# Fitting a two-helix minibinder to a DUF3990 domain-containing protein

The binder covers a surface of the DUF3990 domain-containing protein formed mainly by two helical stretches and the loop between them, where aromatic and aliphatic side chains lie among charged ones. The binder itself has 64 residues and meets this surface with two helices. All structures and outcomes here are computed predictions, plausible but unchecked by measurement.

Target sequence: MNVLAFHGTGLSNYENIVKTKSFSFKRRDDHWLGNGVYFFVDDFERAKRWAEGNRPDKNTAPVVIETKFEFKQGELLDLDKSDGLKKLNDFARNFKTELQRKRVLINNTDEHKFHCKLLDAFVYRNKKYKAVCRTMNSSGNPVIGASGFVPLAKQLNIVEANIINICGLKLHSV

Starting binder sequence: QSSAEKFLQTMKELMDILYKQFEENMKEILKYEDGEEEAEELVEEFVEFMLDLAREAEEFARSQ

In silico complex, binder last:
């Protein structure tokens, strides 16, 4: 399975990636698709807009990194597909059932972090997975467009950063 | 860091979330008459659950 992916960032961050031969990321408790390196699938313009508004190195020019991934069967956890989502849900249900029996309830304040950690745990327990993908709203507060459609963006989290071909990255000036 | 090590660390972080939520629940229970007795029972059950969870996570990580 071949995936064309785009990562919005700044020029200095790109130069550091090439120099160190490593994508850095900050480990966080609130990434919906777990911890790793995030890309937009097939959507250069979405990566460009992210680079323009949200790049970590605001003091240098926005850029978009293009790369391709080839996943063997079972290496991509696709949460847009019912069988992929079912595997994650089965893991979470087994865990949550025990919590309910022990009267341990998660309130809304920590629910998002809890779900993010469950996904991380599932992926790390099943080490064949190299990436997780899902179509997400393109903003935290989605607005229905003039056409009646909500803007969406397919996101890809590369959990195993070593599969990123640093020498094969293609840089686009924005 | 291996996948097994990442799993164990992630499970420890999950347990942190559970512990914080349990502490909040205990604070609410302790506001009521007889809350201390109820809280003692719940603490015992929670500690047992957390120890079992930690053991299961460590056994899985070690088997990898």
């Amino acid at each position: 399975m071949n995936v064309l992916a785009f990562h919005g960032t700044g020029l200095s961050n790109y130069e550091n990636i090439v120099k160190t031969k490593s994508f850095s990321f900050k480990r966080r408790d609130d990434h919906w698709l777990g911890n790793g390196v995030y890309f937009f699938v097939d959507d250069f313009e979405r990566a460009k807009r992210w680079a323009e508004g949200n790049r970590p190195d605001k003091n240098t020019a926005p850029v978009v990194i293009e790369t391709k991934f080839e996943f063997k069967q079972g290496e991509l956890l696709d949460l847009d597909k019912s069988d992929g989502l079912k595997k994650l849900n089965d893991f979470a249900r087994n865990f949550k059932t025990e919590l309910q029996r022990k009267r341990v309830l998660i309130n809304n304040t920590d629910e998002h972090k809890f779900h993010c950690k469950l996904l991380d745990a599932f992926v790390y327990r099943n080490k064949k997975y190299k990436a997780v993908c899902r179509t997400m709203n393109s903003s935290g507060n989605p607005v229905i467009g003039a056409s009646g459609f909500v803007p969406l963006a397919k996101q890809l989290n590369i959990v195993e950063a070593n599969i990123i071909n640093i020498c094969g990255l293609k840089l686009h000036s924005v | 860091q291996s996948s097994a090590e990442k799993f164990l660390q992630t499970m420890k972080e999950l347990m942190d979330i559970l512990y914080k939520q349990f502490e909040e629940n205990m604070k609410e229970i302790l506001k009521y008459e007889d809350g201390e007795e109820e809280a003692e029972e719940l603490v015992e059950e929670f500690v047992e659950f957390m120890l079992d969870l930690a053991r299961e996570a460590e056994e899985f990580a070690r088997s990898q």

Each trial makes one or more replacements in the template, meaning the best binder so far, and is judged against it. The starting binder is the first template.

## Along the binder's first helix

Trial 1. Binder F7 rests against target A121, Y124 and R125. Where does the F7I variant stand relative to the template in binding the target?

Result: Behind it, by prediction. The variant cannot be placed reliably on the target. Isoleucine probably lacks the reach and broad face that let the ring span these residues.

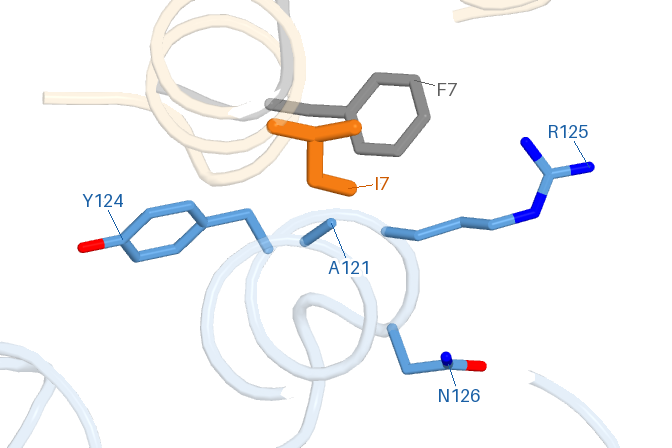
F7I overlaid on the template's pose, with the old side chain in gray, the new one in orange, and target A121, Y124, R125 and N126 in blue. These views use one predicted model apiece and draw its polar contacts as dashes; the text counts only contacts that most of the models share.

Trial 2. Binder E13 forms salt bridges with target R27 and K117, leans on K117, and lies near the like charge of D29. If E13G goes into the binder, is the complex more or less stable?

Result: Less stable in the model, with no dependable binding arrangement. Glycine cannot form the salt bridges and also tends to loosen a helix, so either effect may contribute.

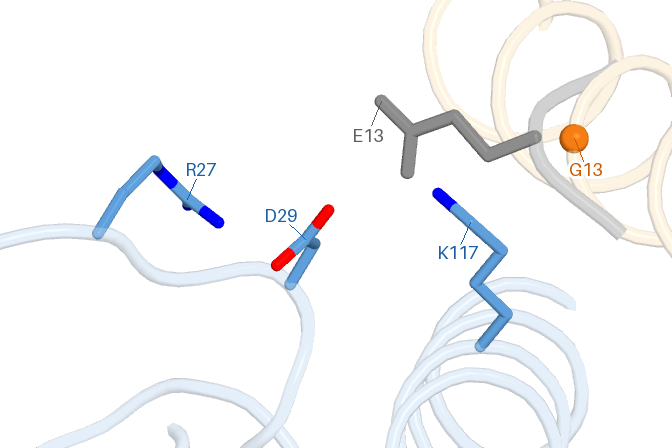
E13G beside target R27, D29 and K117.

Trial 3. Binder Q21 lies along target loop residues L105, I106 and N107, hydrogen bonding to both the backbone and the side chain of N107. What does Q21L do to binding?

Result: It impairs predicted binding and leaves the binder's position uncertain. Leucine is similar in size but has no polar group, which suggests that this part of the loop prefers a polar neighbour.

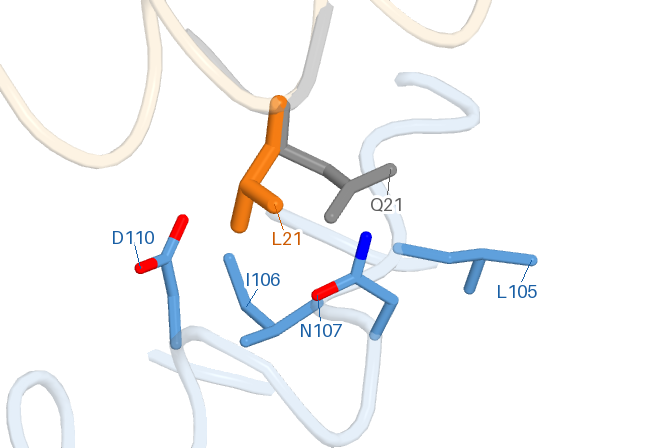
Q21L overlaid on the template's pose, with target L105, I106, N107 and D110.

Trial 4. Binder K6 sits against target Y124. How does the K6L variant compare with the template?

Result: About level in predicted binding, so the template keeps K6. L6 still touches Y124, and binder F22 gains a contact with target V104. Leucine can plausibly do the same job against the ring as the hydrocarbon part of lysine.

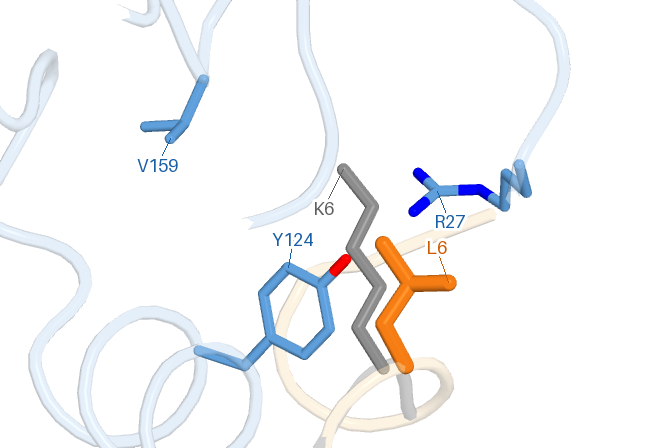
K6L with target R27, Y124 and V159.

Trial 5. Binder L14 nestles among target F114, K117 and L118, while binder I17 touches target D110, K113 and F114. With L14K+I17F, does the complex gain or lose stability?

Result: It is predicted to lose stability, and no trustworthy pose emerges. Lysine may put a charge in a largely nonpolar site, or phenylalanine may crowd its neighbours. This trial cannot separate the two.

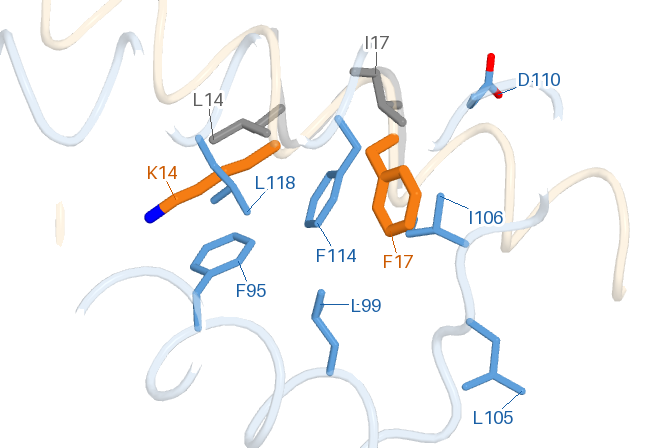
L14K+I17F overlaid on the template's pose, with target F95, L99, L105, I106, D110, F114 and L118.

Trial 6. Binder E13 pairs with the positive charges of target R27 and K117. What effect does E13Q have on binding?

Result: It weakens modelled binding, and the docking becomes doubtful. Glutamine keeps roughly the shape of glutamate and suits a helix. Together with E13G, this points to the negative charge as the useful feature, despite nearby target D29.

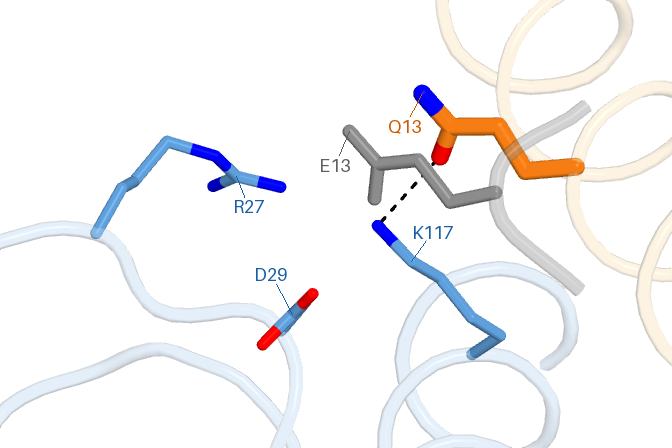
E13Q near target R27, D29 and K117.

Trial 7. Binder S3 hydrogen bonds to the backbone of target Y124, and binder N25 only grazes target R103 and L105. Is S3W+N25W ahead of, behind or level with the template?

Result: Behind in predicted binding, without a settled placement. Losing the serine hydrogen bond could be responsible, as could the bulk of either tryptophan, so neither replacement can be singled out.

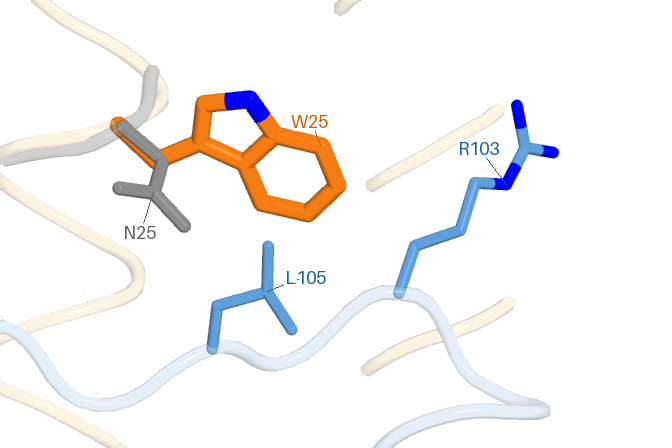
N25W overlaid on the template's pose, with target R103 and L105.

Trial 8. Binder L14 contacts target F114, K117 and L118. Would L14I make the complex more or less stable?

Result: More stable, by prediction, and L14I enters the template. I14 keeps those neighbours and also reaches target F95. Isoleucine is just as nonpolar but branches closer to the backbone, a shape that seems to fit this patch better.

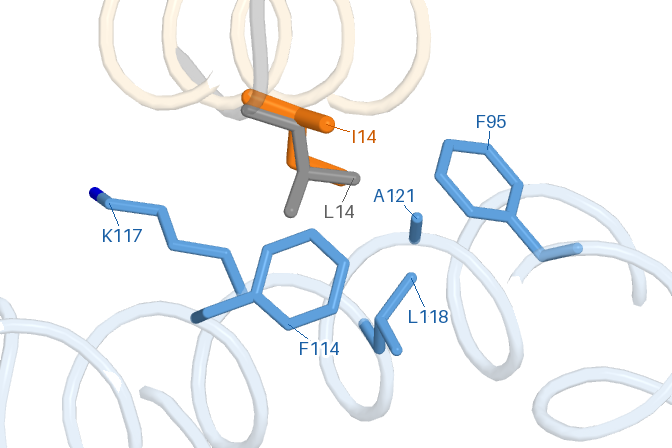
L14I among target F95, F114, K117, L118 and A121.

## Across the face of both binder helices

Trial 9. Binder F60, near the end of helix 2, lies against target R125. How does F60W affect binding?

Result: It leaves predicted binding about unchanged, and F60 stays. W60 still meets R125, while binder I17 loses its contact with target F114. Either aromatic ring apparently gives the arginine an adequate surface.

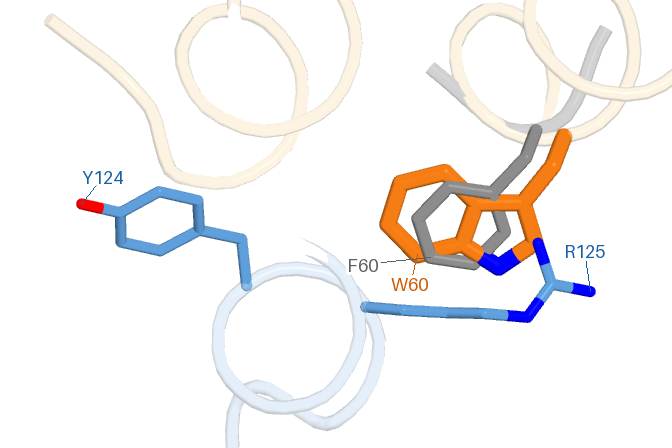
F60W beside target Y124 and R125.

Trial 10. In this template, binder Q21 touches target L105, I106 and N107 and hydrogen bonds to N107 and D110. Where does Q21S stand against the template?

Result: Roughly level in modelled binding, so Q21 stays. S21 touches only I106, while binder N25 settles against target L105. The glutamine's hydrogen bonds therefore look dispensable. A small polar residue may be tolerated where leucine is not because it leaves the loop's polar groups open to water.

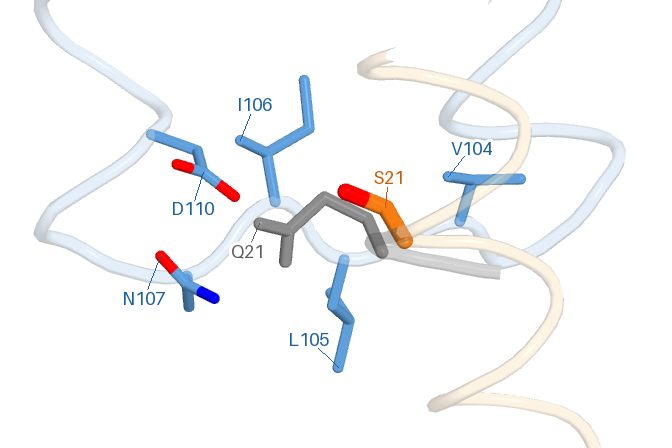
Q21S with target V104, L105, I106, N107 and D110.

Trial 11. Binder E38, on helix 2, forms a salt bridge with target R103. If E38D goes in, what happens to the stability of the complex?

Result: The complex is predicted to be far less stable, and its geometry is unreliable. Aspartate keeps the charge but is one carbon shorter, so it may reach R103 poorly. It is also less suited to a helix.

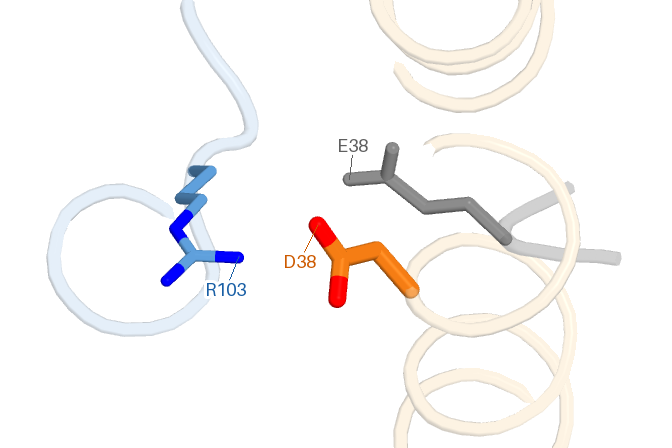
E38D near target R103.

Trial 12. Binder K6, on helix 1, rests on target Y124. What does K6I do to binding?

Result: It severely impairs predicted binding, leaving no credible pose. Since leucine is tolerated here, loss of charge is an unlikely explanation. Isoleucine's branch next to the backbone may sit poorly in the helix or against Y124.

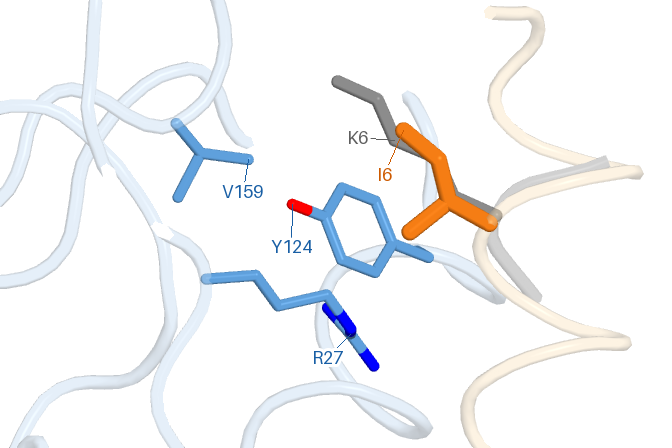
K6I with target R27, Y124 and V159.

Trial 13. Binder L53, on helix 2, presses against target F95. Where does L53N place the binder relative to the template?

Result: Far behind in expected binding, with its position on the target unresolved. Asparagine probably removes a hydrophobic contact and leaves a polar amide facing a ring that offers it no good hydrogen bond partner.

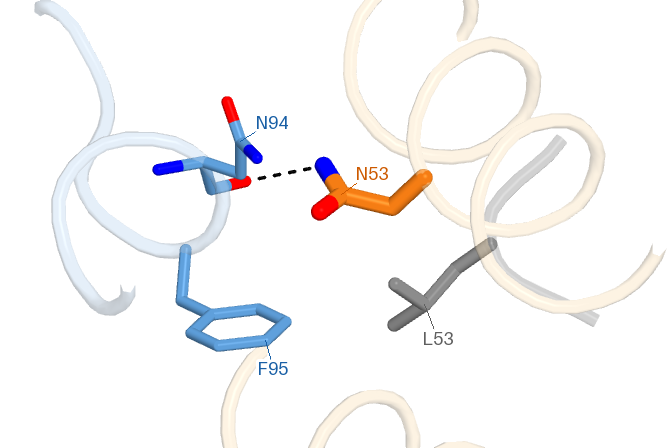
L53N beside target N94 and F95.

Trial 14. Binder E38 pairs its charge with target R103. Is the complex more or less stable with E38F?

Result: Much less stable in the model, and the binder cannot be docked with confidence. Phenylalanine cannot make the salt bridge. Taken with E38D, this suggests that the position needs both the charge and the length of glutamate.

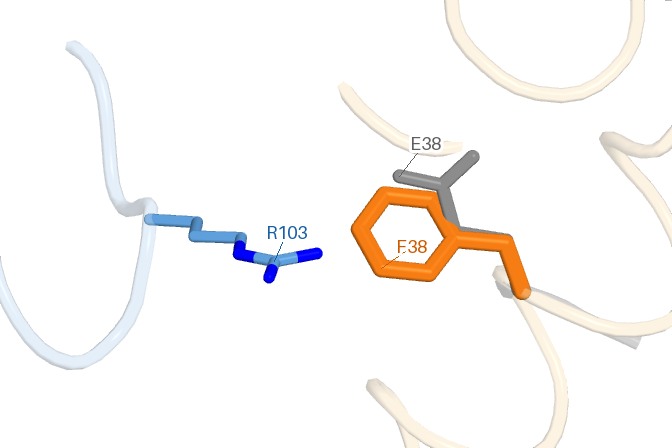
E38F overlaid on the template's pose, with target R103.

## The aromatic residues of the binder's second helix

Trial 15. Binder F49 lies against target E98, L99 and K102. How does F49W change binding?

Result: It greatly enhances predicted binding, and F49W joins L14I in the template. W49 touches the same residues, while binder E24 loses a hydrogen bond to target N107. The contacts alone do not explain the gain, though the larger ring may cover L99 and the hydrocarbon stems of E98 and K102 more fully.

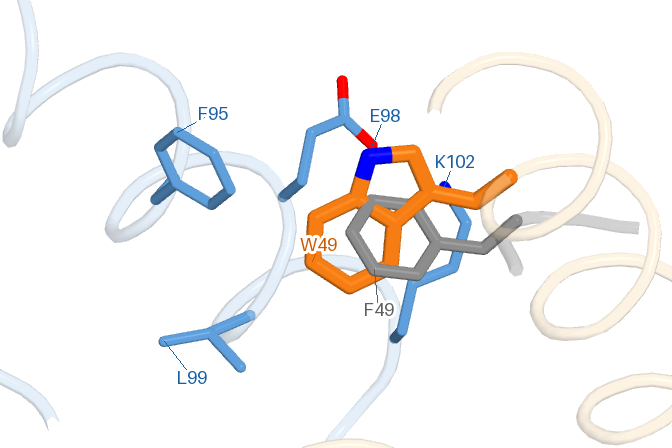
F49W with target F95, E98, L99 and K102.

Trial 16. Binder F60 rests on target R125. How does the F60L variant stand beside the template?

Result: Far behind in computed binding. L60 still touches R125, and binder Q64 gains a hydrogen bond to that residue's backbone, so the contacts do not account for the drop. As tryptophan is tolerated, the arginine may need a flat aromatic face, perhaps for a cation–π interaction.

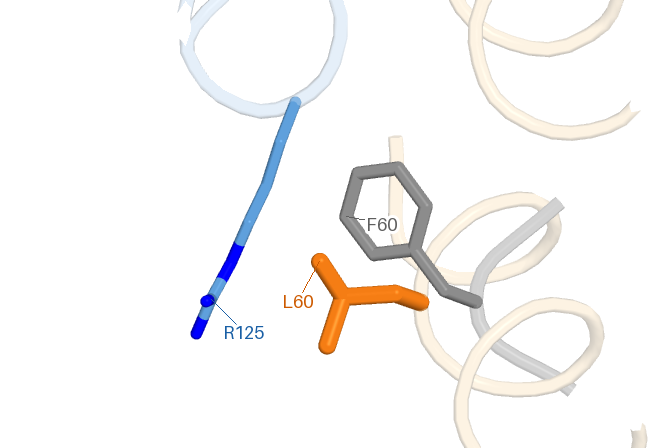
F60L beside target R125.

Trial 17. Binder F46 sits against target V104. Would the complex be more or less stable with F46Y?

Result: Far less stable, by prediction. Y46 keeps no consistent contact with the target, although binder Q21 picks up one with target L105. The added hydroxyl probably fits badly in this nonpolar spot and displaces the ring.

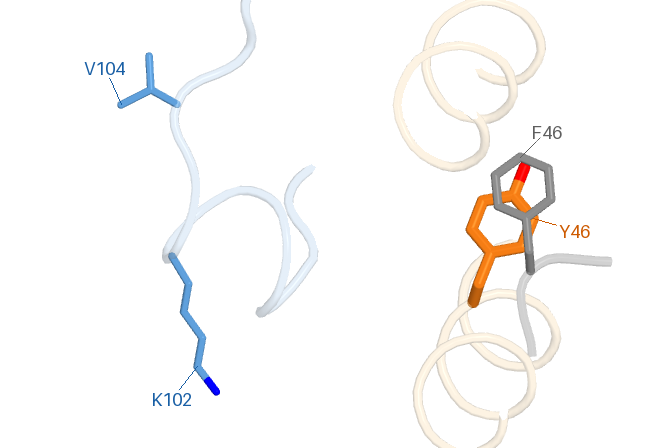
F46Y near target K102 and V104.

## Around the target's connecting loop

Trial 18. Binder K6 touches target Y124, while binder Q21 now touches target I106 and hydrogen bonds to D110 and the backbone of N107. What does K6L+Q21N do to binding?

Result: It enhances modelled binding, and both replacements enter the template. L6 stays on Y124. N21 keeps the glutamine's contacts and adds a hydrogen bond to the N107 side chain, while binder I17 loses touch with target K117. The shorter amide may suit the loop better, as K6L alone makes little difference on an earlier template. Q21N is not tested alone, however, so the gain belongs to the pair.

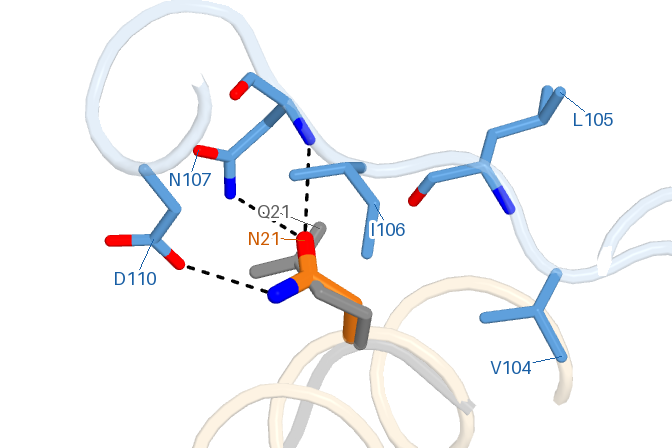
Q21N with target V104, L105, I106, N107 and D110.

Trial 19. Binder L42, on helix 2, leans on target R103. Where does L42R stand relative to the template?

Result: Ahead in predicted binding, so L42R is kept. R42 still lies against R103 and hydrogen bonds to the backbone of target K102 and R103. Binder N25 moves its hydrogen bond from the backbone of target R103 to that of L105, against which it also rests. These bonds probably outweigh the repulsion between the neighbouring arginines.

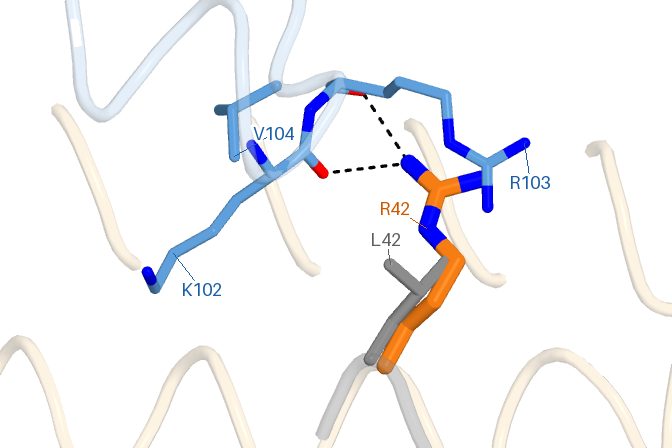
L42R beside target K102, R103 and V104.

## The whole interface

The best design carries K6L+L14I+Q21N+L42R+F49W. It is predicted to bind far better than the starting binder, and its interface is modelled with confidence.

Final binder sequence: QSSAELFLQTMKEIMDILYKNFEENMKEILKYEDGEEEAEERVEEFVEWMLDLAREAEEFARSQ

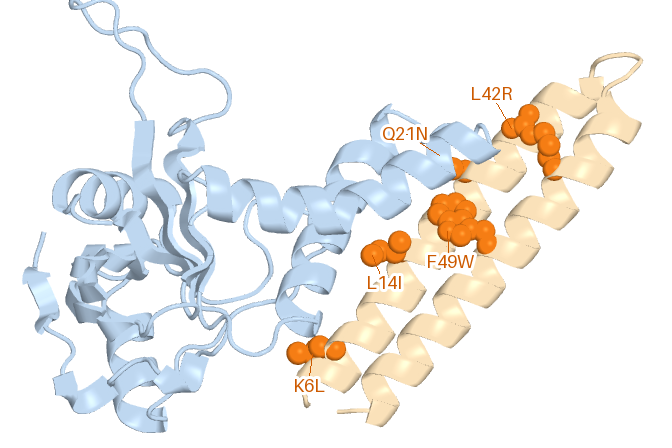
The whole final complex, with the target in pale blue, the binder in pale orange, and the side chains that differ from the start as orange spheres.

What does this target want from a binder? The predictions favor a closely fitted nonpolar centre. Binder I14 sits against target F114, K117 and L118, binder L53 against target F95, and binder F46 against target V104. Aromatic rings are favored at binder position 7, over target A121, Y124 and R125, and at position 60, where phenylalanine or tryptophan can face R125. The largest predicted gain comes from tryptophan at binder position 49, across target E98, L99 and K102.

Around that centre, the predictions favor polar side chains of particular reach. Glutamate at binder positions 13 and 38 pairs with target K117 and R103 respectively, and arginine at binder position 42 bonds to the target's backbone. Asparagine at binder position 21 meets target N107 and D110, and is favored in combination with leucine at binder position 6.

The predictions argue against removing the charge of binder E13, shortening E38 or making it aromatic, and trading the rings at 7 or 60 for aliphatic side chains. They also disfavor isoleucine at binder position 6, leucine at 21, tyrosine at 46, asparagine at 53, and the pairs L14K+I17F and S3W+N25W. Even near twins should not be treated as interchangeable: isoleucine is favored over leucine at binder position 14, and leucine over isoleucine at position 6.